Designing a minibinder against a ProQ/FinO domain

A valine stands exposed on a helix of this ProQ/FinO domain-containing protein from Methylophilaceae, in a small greasy patch ringed by lysines and arginines. The binder is a 65-residue helical miniprotein.

Target: MGLEKLAELKKQLAEEIKQKQPAKPAKPKNTARVDPVVLIIGKLQKFYPKAFPKNPIPKVPLKIGVLEDLQARSEEIGISKEDLQLAIKTWCKSSRYWQACKEGANRLDLDGNPDGVVEAAGAAHARGMVRKQAKPKQTSPE

Starting design: SPPFVRSMLRDPRRYRRLVRFFKRIFKRYGVSAARAVARAMGISDDDWFDLLIDVVDEVEKEEAQ

That valine is the target's V38, and the binder's fourth helix lies across it. All structures and binding effects here are inferred by computation, not observed. Each variant is compared with the template, the best design so far, and substitution positions always refer to the binder.

The first variant has M to L at position 8, away from the interface, and I to V at 53, which rests on target V38 and I41. Predicted binding is about the same. The valine reaches both partners, so a slightly smaller branched residue seems tolerable.

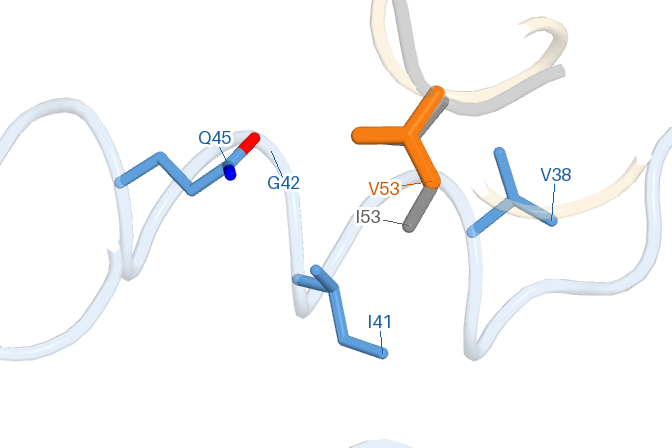
I to V at 53 beside target V38 and I41, with the old side chain gray, the new one orange and target residues blue. The close-ups each come from a single predicted structure, whose polar contacts are dashed; only those that persist from model to model count as bonds in the text.

Next come E to V at 60, which pairs with target K46, and E to R at 63, which grazes target K27. Predicted binding hardly moves. The valine brushes target L39 and the arginine skims the loop around target N30, suggesting that the lost salt bridge is dispensable.

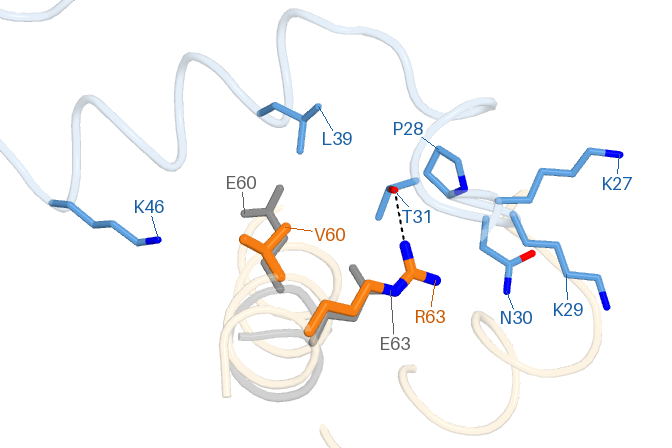
E to V at 60 and E to R at 63, with target N30, L39 and K46.

F to D at 26 replaces a ring lying against target N30, T31 and V34, while D to N at 46 alters a hydrogen-bond partner of target S95. The pair is expected to hurt. The pose shifts, with the aspartate finding target R33 and the asparagine target K93, apparently poor substitutes for the original contacts.

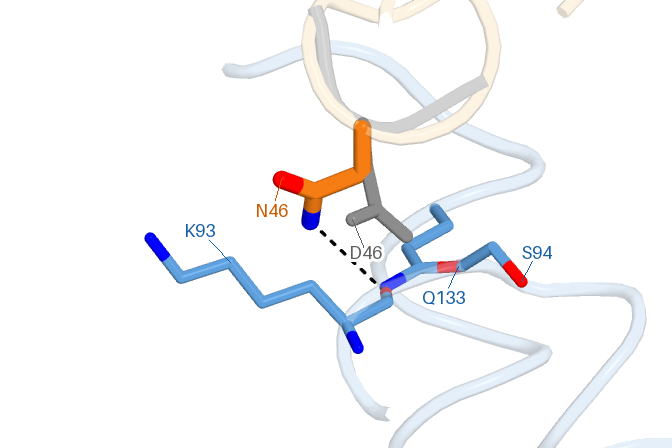
D to N at 46 near target K93 and S94, with the old binder laid onto the new pose.

P to K at 12, which touches target P56, comes with I to H at 53, over target V38 and I41. Predicted binding is far weaker. No reliable pose emerges, although a polar ring plausibly suits the greasy patch badly.

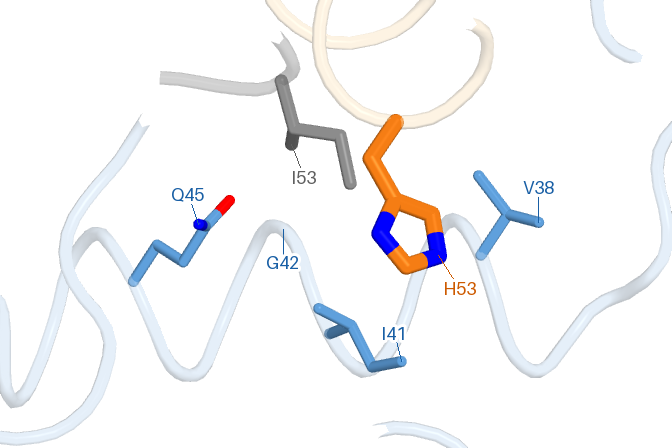
I to H at 53, with target V38 and I41.

F to N at 26 alters the ring beside target V34, and D to E at 54 lengthens the partner of target K54. This is expected to hurt badly. The binder moves, the asparagine holds no steady contact, and the glutamate touches K54 without a salt bridge. Either loss could be responsible.

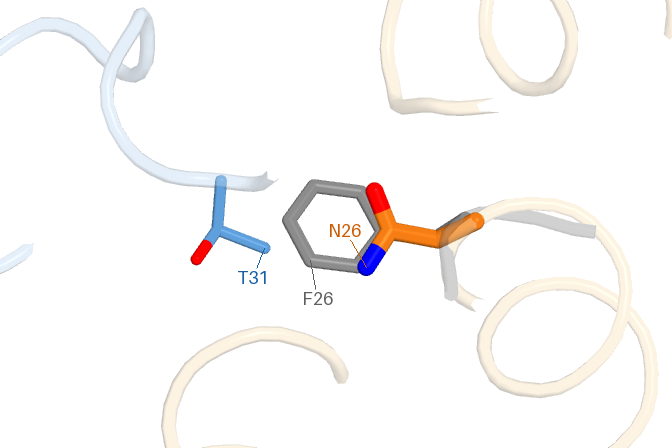
F to N at 26 near target T31, with the old binder laid onto the new pose.

D to S at 54 and D to P at 57 replace acids that both pair with target K54, the latter also with K46. Predicted binding is weaker. In a shifted pose, the serine hydrogen-bonds to target N55 and the proline loses steady contact. Charge pairing is gone, and proline may also distort the helix.

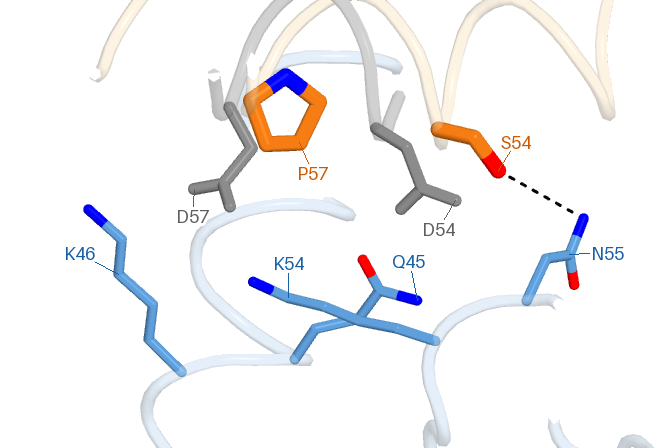
D to S at 54 and D to P at 57, with target K46, K54 and N55.

P to E at 12, against target P56, accompanies F to L at 49, which covers target V37, V38, I41 and T90. Predicted binding is stronger, and this becomes the template. The glutamate still touches P56, while the leucine keeps only T90. The contacts do not explain the gain, though a smaller side chain may let the binder settle differently.

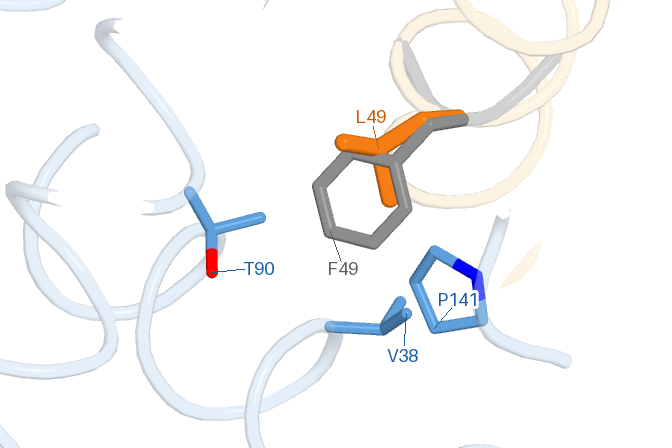
F to L at 49 near target V38 and T90, with the old binder laid onto the new pose.

Then come D to E at 46, which holds target S94 and S95, and D to N at 47, which grazes target R96. Together they are expected to hurt. The contacts change little and offer no clear reason, but neutralizing an acid near R96 may cost some attraction.

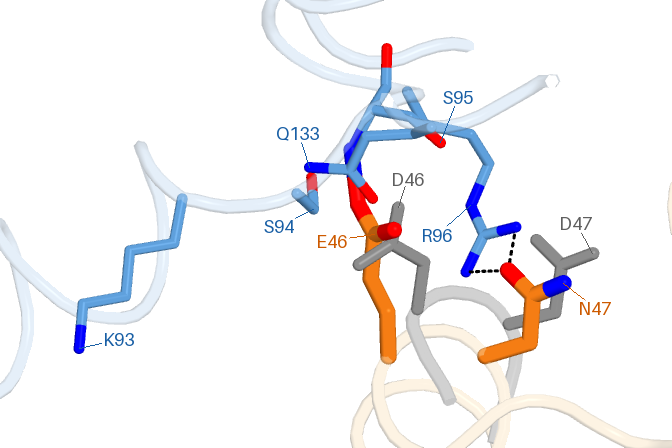
D to E at 46 and D to N at 47, with target S94, S95 and R96.

R to E at 6 and V to I at 59 concern residues with no steady target contact. They are expected to help, and both enter the template. The isoleucine reaches target T31, and the glutamate pairs with target R96, as does the binder's D47, taking over from its D50. Better charge matching probably contributes, though the added packing could too.

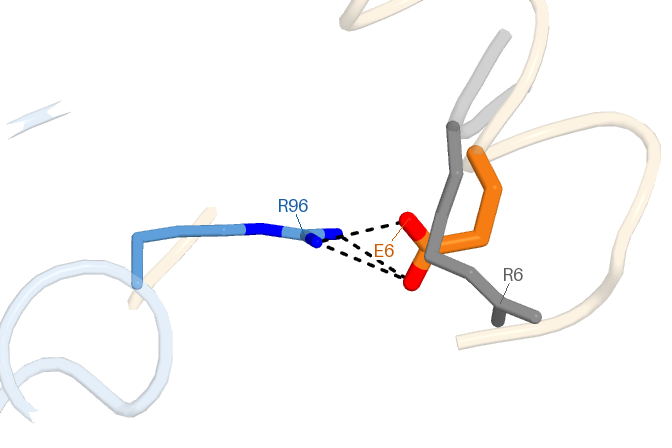
R to E at 6, with target R96.

D to L at 46, on target S94 and S95, is combined with I to L at 53, on target V38 and I41. Predicted binding is much weaker. Position 53 keeps its partners, but 46 moves to target K93 and Q133, and the binder's E6 and D47 release target R96. Leucine cannot hydrogen-bond through its side chain, which makes 46 the likelier culprit.

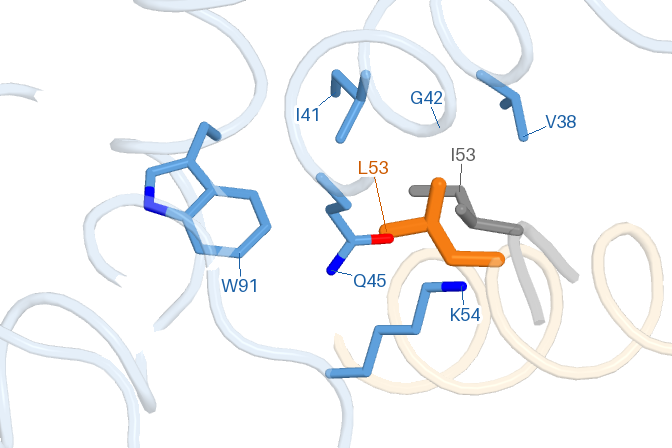
I to L at 53, with target V38 and I41.

Y to F at 15 removes a hydroxyl bonded to target N55, and F to Q at 26 replaces the ring on target N30, T31 and V34. The variant has weaker predicted binding. The new phenylalanine touches target N55 and R96, the glutamine bonds to the N30 backbone, and the binder's D46 slips from its serine contacts. Lost packing at 26 may be part of the cost.

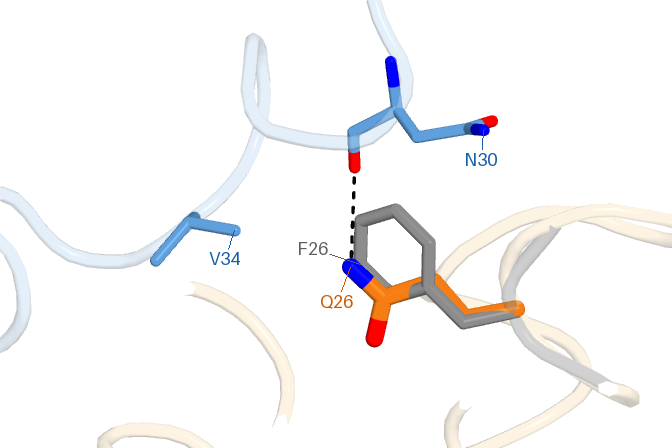
F to Q at 26 near target N30 and V34, with the old binder laid onto the new pose.

E to P at 6 and D to N at 47 replace acids paired with target R96. Predicted binding becomes far weaker. Neither new residue makes steady contact, and the binder's D50 returns to R96, apparently without compensating. Proline may also unsettle the first helix.

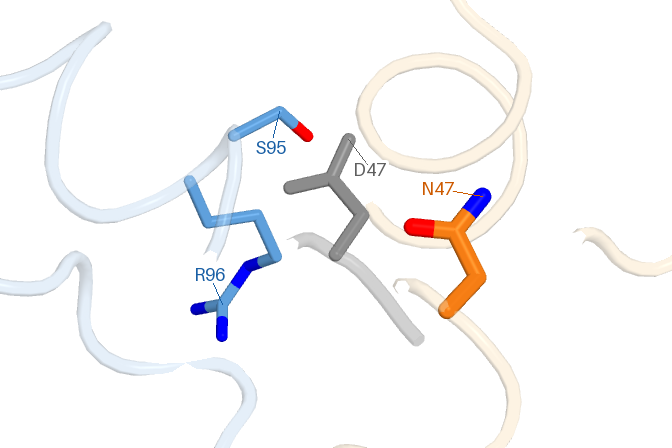
D to N at 47, with target S95 and R96.

E to S at 12, on target P56, is paired with Y to F at 15, bonded to target N55. This is expected to hurt. The serine only skims the loop, and the phenylalanine again touches target N55 and R96. Once more the binder's E6 and D46 lose contacts, hinting that the tyrosine helps set the pose.

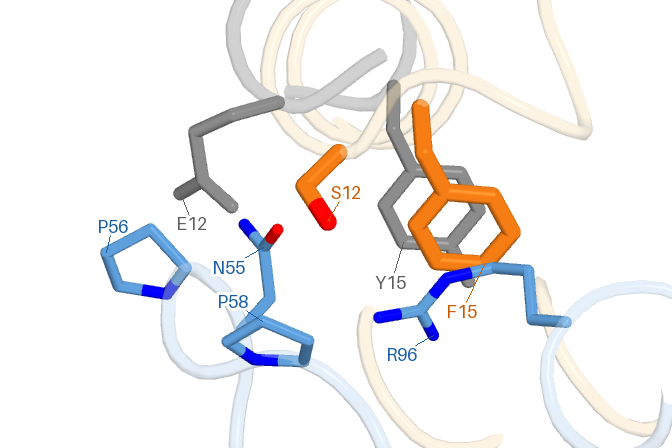
E to S at 12 and Y to F at 15 near target N55, P56 and R96, with the old binder laid onto the new pose.

E to L at 12, beside target P56, comes with E to R at 60, the partner of target K46. Predicted binding is much weaker. The leucine keeps P56, the arginine lies on target L39, and the binder shifts. Since the earlier variant with valine at 60 was neutral, added positive charge is a better suspect than the missing salt bridge.

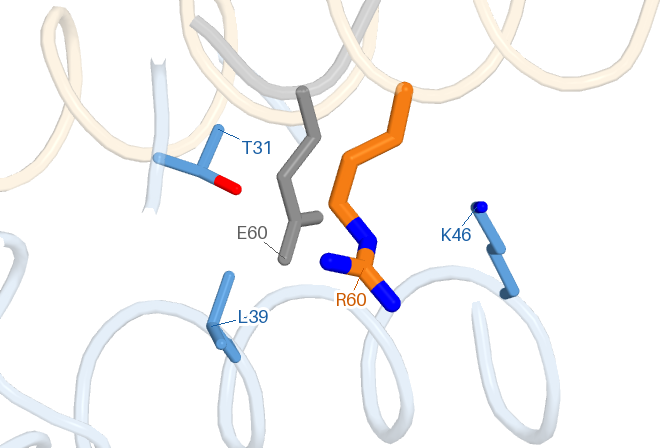
E to R at 60, with target L39 and K46.

Y to V at 15 shortens the contact with target N55, while R to F at 28 changes a residue without a steady partner. A large loss of binding is predicted. The valine scarcely reaches target N55 and R96, and the phenylalanine only grazes target P22. The binder's E6 and D46 slip again, suggesting that valine cannot stand in for tyrosine.

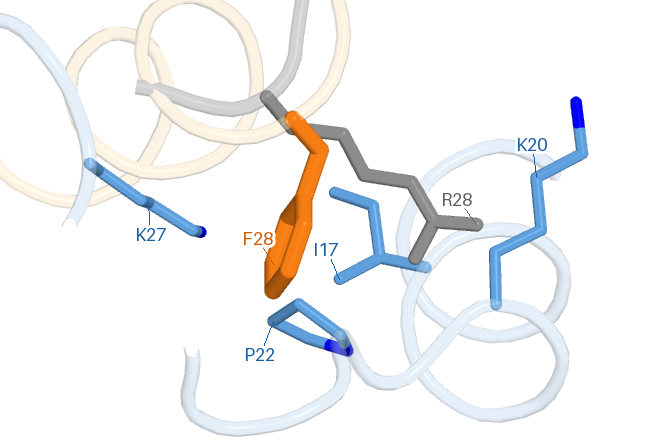
R to F at 28, with target K20 and P22.

K to L at 27 and K to E at 61 replace a lysine grazing the target's own K27 and one with no steady contact. Predicted binding is stronger, making this the template. The leucine rests against target N30 and the glutamate approaches target K46. Shedding positive charge plausibly helps, even though the binder's Y15 loses its hydrogen bond and its E60 its salt bridge.

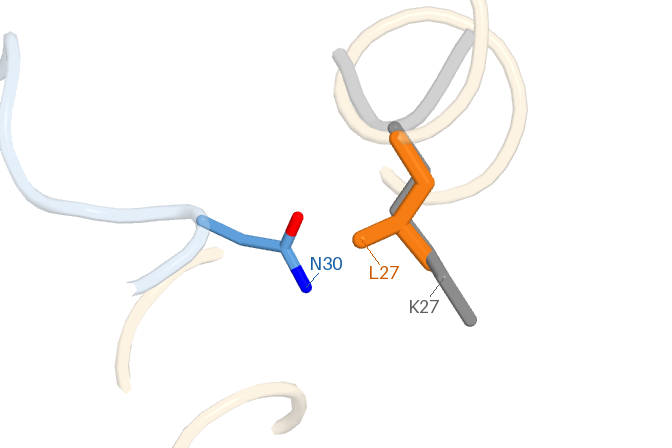
K to L at 27, with target N30.

D to M at 11, which brushes target P56, joins F to S at 26, on target N30 and V34. The pair is expected to hurt severely. The methionine still just brushes P56, the serine hardly reaches N30, and the pose shifts. Losing the ring is the more obvious explanation.

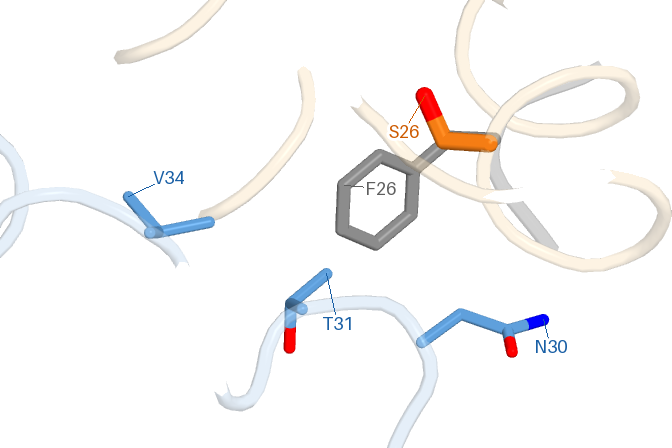
F to S at 26, with target N30, T31 and V34.

The best design carries E at 6, E at 12, L at 27, L at 49, I at 59 and E at 61. It has a confidently modelled interface and far stronger predicted binding than the start.

Final design: SPPFVESMLRDERRYRRLVRFFKRIFLRYGVSAARAVARAMGISDDDWLDLLIDVVDEIEEEEAQ

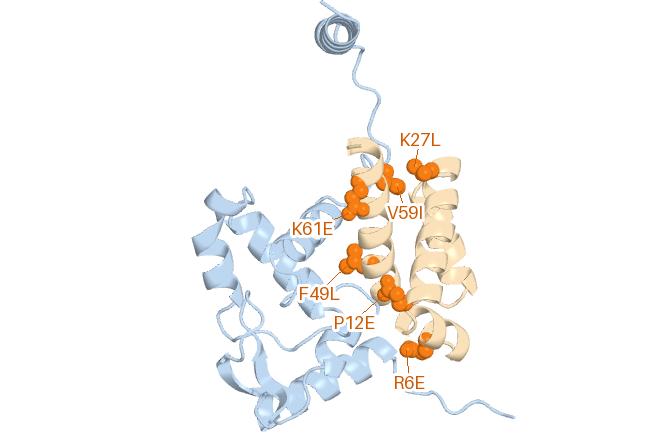
The final complex, with the target pale blue, the binder pale orange and side chains that differ from the start as orange spheres.

The predictions favor a hydrophobic center bordered by acids, though paired substitutions leave individual credit uncertain. Aliphatic residues at binder positions 52, 53 and 56 cover target V38, with 53 also reaching I41, and leucine appears sufficient at 49. Phenylalanine at 26 and leucine at 27 suit the loop around target N30, and tyrosine at 15 lies against target N55. Acids at 6 and 47 meet target R96, those at 50, 54 and 57 meet its lysines K59, K54 and K46, and aspartate at 46 holds its S95.

The predictions argue against small or polar residues at 26, histidine at 53, replacing 15 or 46, prolines in place of the helical acids, and generally against extra positive charge facing this basic surface.